Substitutions in a minibinder against a bacterial low-complexity protein

The target was a bacterial low-complexity protein: MTNVEQLLRQYWAGERDFKRINLHAADLKEVCLIDADLEEANLEGANLYRANLKGSCLYRTNLARSNLREANLSGAEMWKIDLGQANLEETDLSGANLNGAYLWKAKLCIANLERAYLKEVNLVQCDLWRANLRGAYLIGANLTGASLKGACLERAKYDEKTIFPDDFDPISAGMQPCEGY

The starting binder was: MSERDRLIREAEEIVREGRELLRETRGADAGDPEEVARIERERDELSRRMVRVVQRLLELLALEPDEEMDDAIAAALAIREEVFEAFDELRER

Modelled complex:
Amino acid sequence: MTNVEQLLRQYWAGERDFKRINLHAADLKEVCLIDADLEEANLEGANLYRANLKGSCLYRTNLARSNLREANLSGAEMWKIDLGQANLEETDLSGANLNGAYLWKAKLCIANLERAYLKEVNLVQCDLWRANLRGAYLIGANLTGASLKGACLERAKYDEKTIFPDDFDPISAGMQPCEGY
Amino acid sequence: MSERDRLIREAEEIVREGRELLRETRGADAGDPEEVARIERERDELSRRMVRVVQRLLELLALEPDEEMDDAIAAALAIREEVFEAFDELRER
Repeated sequence: MTNVEQLLRQYWAGERDFKRINLHAADLKEVCLIDADLEEANLEGANLYRANLKGSCLYRTNLARSNLREANLSGAEMWKIDLGQANLEETDLSGANLNGAYLWKAKLCIANLERAYLKEVNLVQCDLWRANLRGAYLIGANLTGASLKGACLERAKYDEKTIFPDDFDPISAGMQPCEGY
Repeated sequence: MSERDRLIREAEEIVREGRELLRETRGADAGDPEEVARIERERDELSRRMVRVVQRLLELLALEPDEEMDDAIAAALAIREEVFEAFDELRER
């Protein structure tokens, strides 16, 4: 029985605690893991295409180089998650807690980040082409080298520590300056 | 009492319980595995309650802006981050 088959049998039996599970490079396409606790799990290089991870706990989870295209991560707890070089195209991240997350070179084209918490997030060199960042909290975020072409940033919040790509004007984008905390 | 008011009060309760858990976590004996396991369970229970409350508050905010609901969410997320960081430190001792 594979690790994936065992995980799914346990999940169907009502288990939700999968802390520190090793699912390196696992095939998890279209699986349902709603409310699963994957704290500190190893999902590096995993295929989570169209997986449903709504409301899951992914605190300090390793998802570097994973495929999350079209996955549902709405409302997920993703604080300190590693998503370096992950494919998050068309992913639903609305309302997710990504504070302190590592998203260096992640692909976020057409991702839904509406009202996501992105405090002090590393978005260096990520691709946010046409992403929805409406109302997102980008306080202290690092967007150095990111592509924001076509992104919606209406009512997104930023502060003096937020670093934007060259030639980007947050006021023209409809963002709201925030005074500290 | 409206759902909005109930959820804000529940978020405030989460913050108060989180502060208590934070103090407990920082004072815990790292060499007592039963104490560490209990604190981890309490942290997880608090986090699950917070996720439910924050998700519902976000649904209400999509209908109409509300500064008090925004503040409640921010406070709940802040205490969660402190509790999780304190627990990481406990485990590293």

Nothing was measured in a lab, so every structure and outcome here is a computer prediction.

The first mutant carried E40D in the binder's second helix. The starting binder had no reliable placement on the target, so E40 had no known partners. Swapping in E40D was predicted to leave an about equally good binder. The shorter acid did not settle the placement, and the parent sequence, meaning the best design so far, stayed unchanged.

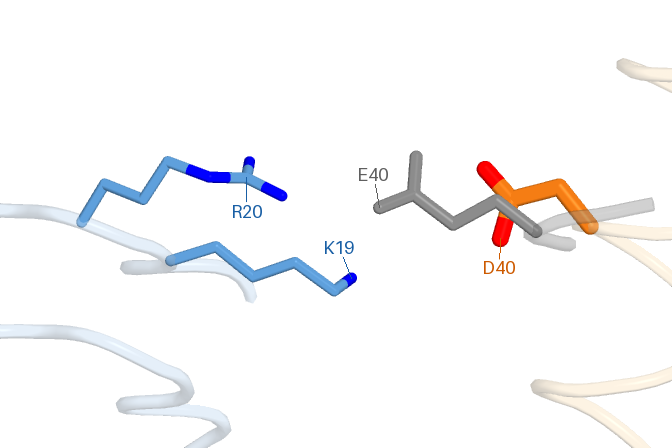
E40D near target K19 and R20, with the old side chain gray, the new one orange and target residues blue. The close-ups each come from a single predicted structure, whose polar contacts are dashed; a bond that most other predictions lack is treated as absent in the text.

F84V replaced an aromatic residue in the third helix, also without known partners. With F84V applied, predicted binding was reduced. The mutant remained poorly placed, although valine may have offered too little nonpolar surface.

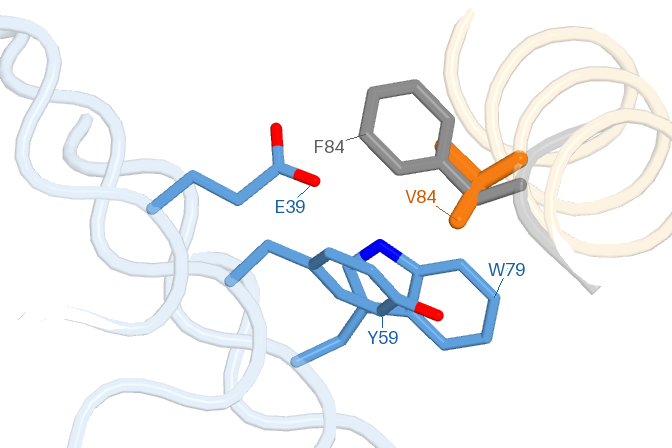
F84V with target E39, Y59 and W79.

I73V trimmed a third-helix side chain whose contacts were uncertain. Its computed effect on binding, judged against the parent sequence, was a reduction. No dependable pose emerged to explain the loss.

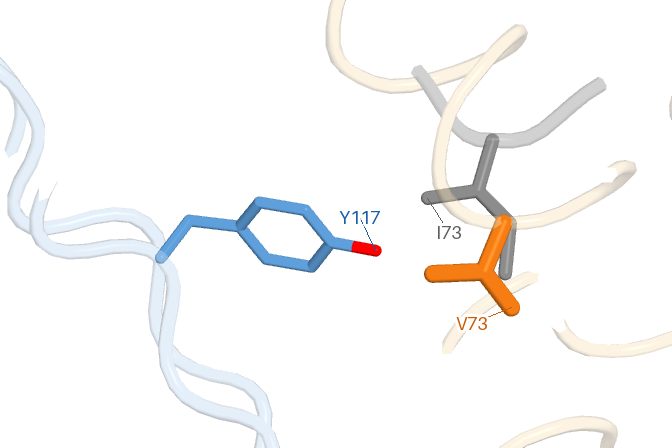
I73V with target Y117.

D44E lengthened an acid in the second helix that had no established contacts. Swapping it in was expected to leave binding about as strong as before. The extra reach did not resolve how the binder docked.

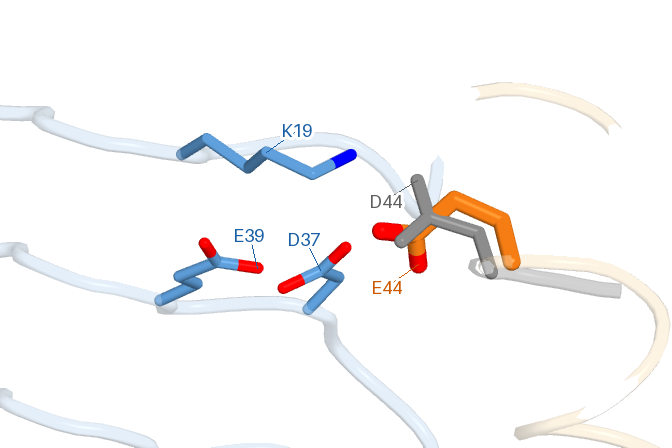
D44E with target K19, D37 and E39.

D44H exchanged the same aspartate for a largely neutral ring. With D44H applied, modelled binding was reduced. Docking stayed uncertain, but since glutamate had been tolerated, the negative charge may have mattered here.

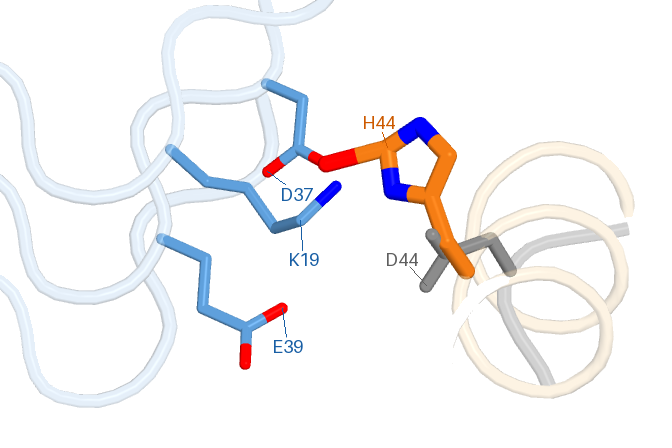
D44H with target K19, D37 and E39.

F84M put a flexible chain in place of the third-helix phenylalanine, whose partners were still unresolved. The predicted effect was neutral, and the parent sequence was retained. M84 rested against target Y59 and W79. Together with the valine result, this suggested that the position needed a large nonpolar side chain, though not necessarily a ring.

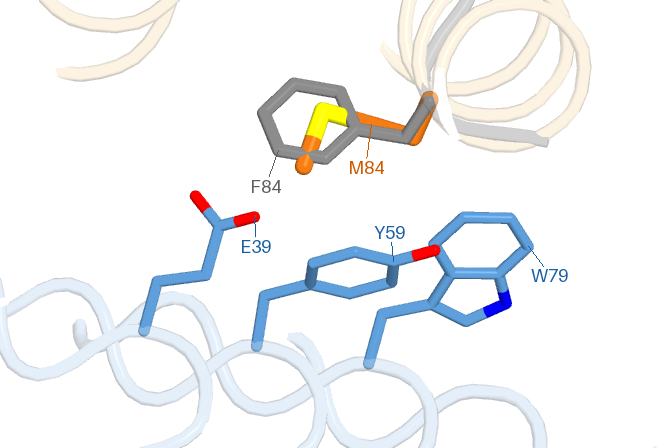
F84M with target E39, Y59 and W79.

L61Y replaced a second-helix leucine with no assignable contacts. Swapping in tyrosine was predicted to give an equally good binder, or nearly so. The mutant still lacked a trustworthy pose and was set aside.

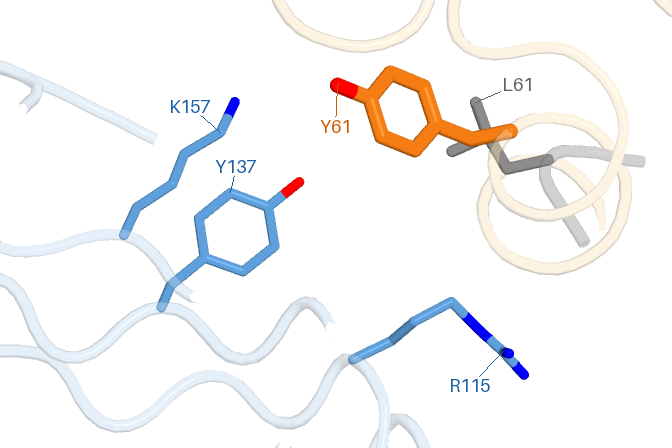
L61Y with target R115, Y137 and K157.

R43Y removed a positive charge, its partners unknown, from the second helix. With R43Y applied, computed binding was reduced. The placement remained too uncertain to show why.

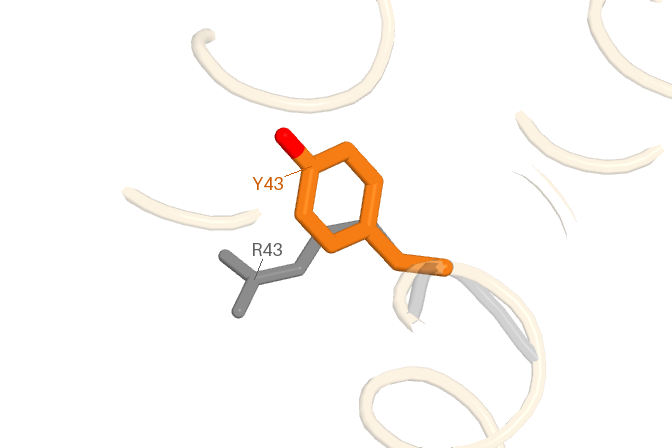
R43Y, with the old binder laid onto the new pose and no target residue close enough to draw.

S47K introduced a long, positive side chain into the second helix, where serine had no defined contacts. Against the parent sequence, the predicted effect was an improvement. The binder now took a defined pose, in which K47 formed a salt bridge with target D37 and lay against target C57. Lysine probably anchored the helix by reaching an acid that serine could not pair with. S47K was carried forward.

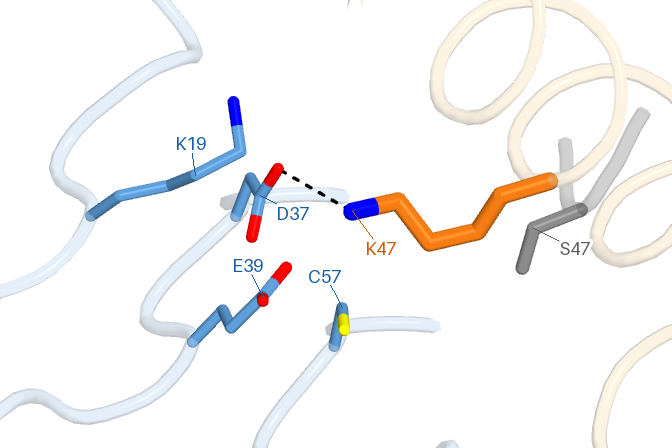
S47K with target K19, D37, E39 and C57.

A74M enlarged a third-helix residue that made no consistent contact with the target. Swapping it in was expected to leave binding about the same. M74 and binder L58 now leaned on target Y117, and binder L61 gained a backbone hydrogen bond to target R115. Binder D44 also lost its close approach to the like-charged target D17. However, salt bridges from binder E59 and D70 to target K54 and R115, respectively, disappeared. Gains and losses may have cancelled, and the substitution was not kept.

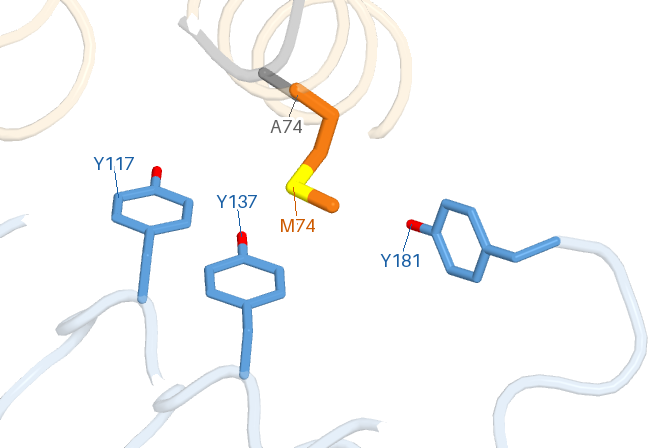
A74M with target Y117, Y137 and Y181.

M50D placed an acid in the second helix, where methionine had pressed against target E77. With M50D applied, predicted binding was enhanced. D50 held no lasting contact, while binder F84 gained one with target E77 and binder L61 lost one with target R115. These contacts did not clearly explain the gain, although removing bulk may have let the helices settle differently. M50D joined S47K in the parent sequence.

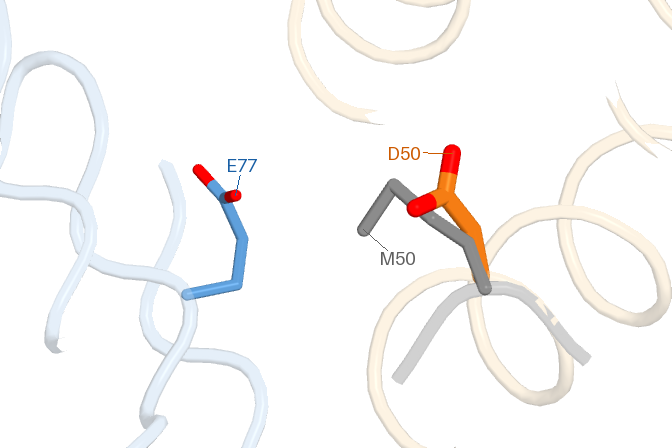
M50D with target E77.

L77R changed a third-helix leucine that lay against target N97 and Y117. Its modelled effect on binding was an improvement. Binder R77 kept both contacts and added a salt bridge with target E77 and a hydrogen bond to the backbone of target G95. Binder A74 gained a backbone hydrogen bond to target Y117, while binder V51, Q55 and I73 lost their packing against target G55, K54 and Y117, respectively. Arginine probably suited the site because its hydrocarbon stem stood in for leucine while its charged tip reached polar partners. L77R was carried forward.

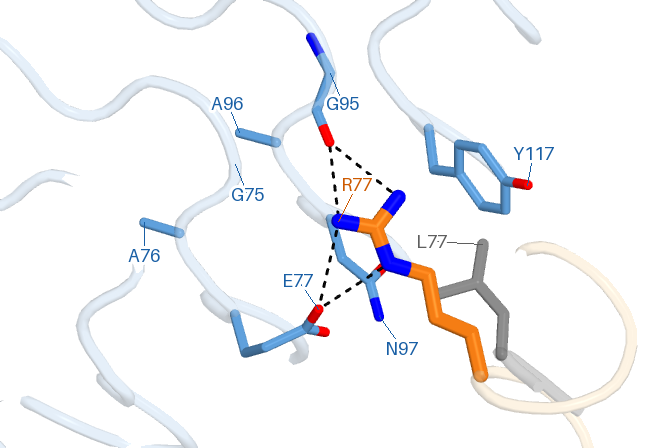
L77R with target G75, A76, E77, G95, A96, N97 and Y117.

E81F replaced a third-helix glutamate that rested on target W79 and hydrogen-bonded to target N97 and N99. Swapping in phenylalanine was predicted to leave a weaker binder. F81 touched target K80, N99, G100, K119 and E120, and binder K47, I73 and A74 gained packing. Yet the glutamate's hydrogen bonds were gone, as were salt bridges from binder R43 to target E39 and from binder D44 to target K19. Broader contact apparently could not repay those polar losses.

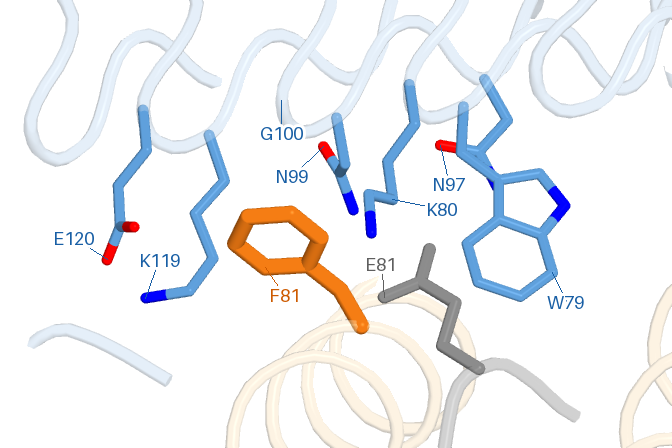
E81F with target W79, K80, N97, N99, G100, K119 and E120.

Q55L altered a second-helix glutamine that only grazed target K54, G55, S74 and G75. With Q55L applied, computed binding was enhanced. L55 settled against target K54 and G55, probably because a lysine's hydrocarbon stem and a glycine's exposed backbone offer a surface that leucine can cover closely. Q55L entered the parent sequence.

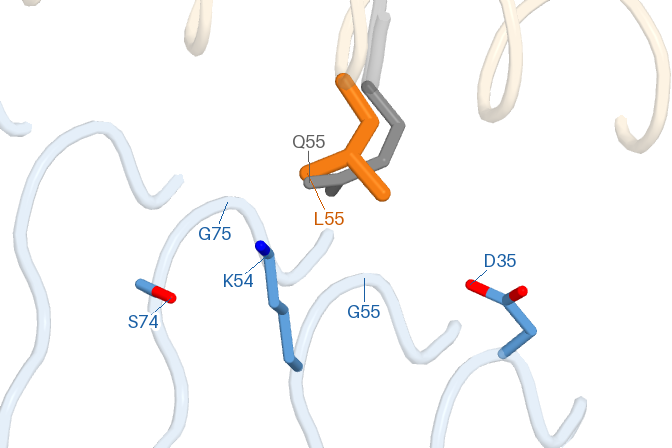
Q55L with target D35, K54, G55, S74 and G75.

E81V replaced the third-helix glutamate that still contacted target W79, N97 and N99. Judged against the parent sequence, the predicted effect was a large reduction in binding. V81 stayed against target W79, but its side chain could not hydrogen-bond to either asparagine. Both nonpolar replacements thus pointed to those bonds as important.

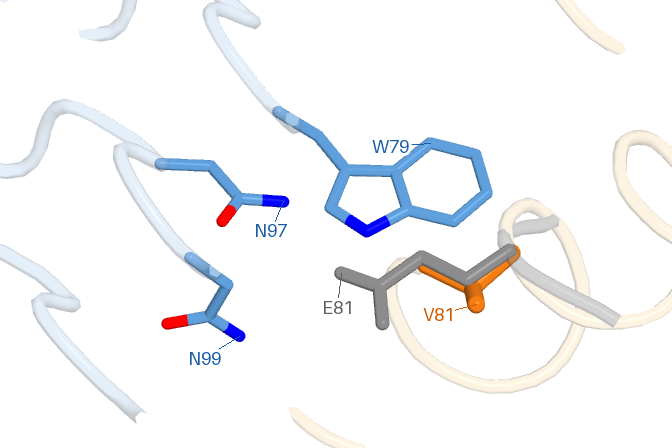
E81V with target W79, N97 and N99.

The best design combined S47K, M50D, Q55L and L77R. It had a confidently modelled interface and was predicted to bind far better than the start. Its sequence was: MSERDRLIREAEEIVREGRELLRETRGADAGDPEEVARIERERDELKRRDVRVVLRLLELLALEPDEEMDDAIAAARAIREEVFEAFDELRER

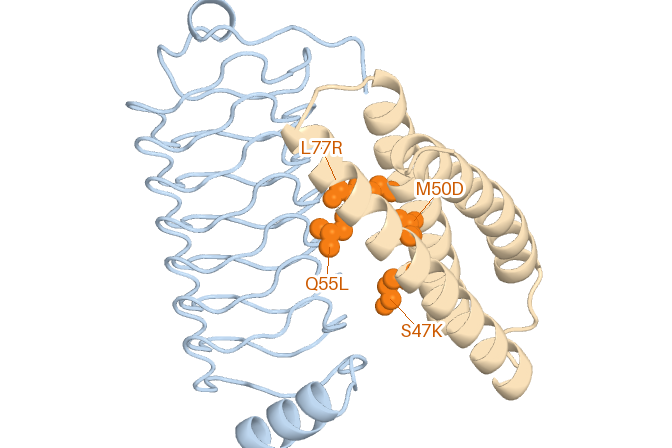
The final complex, with the target pale blue, the binder pale orange and side chains that differ from the start as orange spheres.

Overall, the predictions favored a binder whose second and third helices met the target's loops with complementary charges. Long, positive side chains suited binder position 47, facing target D37 and E39, and position 77, facing target E77 alongside binder R80. Around them, binder E40, R43, D44, E59, E85, D88 and R91 formed salt bridges with target R20, E39, K19, K54, K80, R60 and E40, respectively.

The predictions also favored leucine at binder position 55 against target K54 and G55, a large nonpolar residue at 84 against target Y59 and W79, and aspartate over methionine at 50. At 81 they favored glutamate, which hydrogen-bonded to target N97 and N99. The clearest thing to avoid was a nonpolar residue at 81. Valine at 73 or 84, tyrosine at 43 and histidine at 44 were also disfavored, though these were tested only before the binder had a settled pose.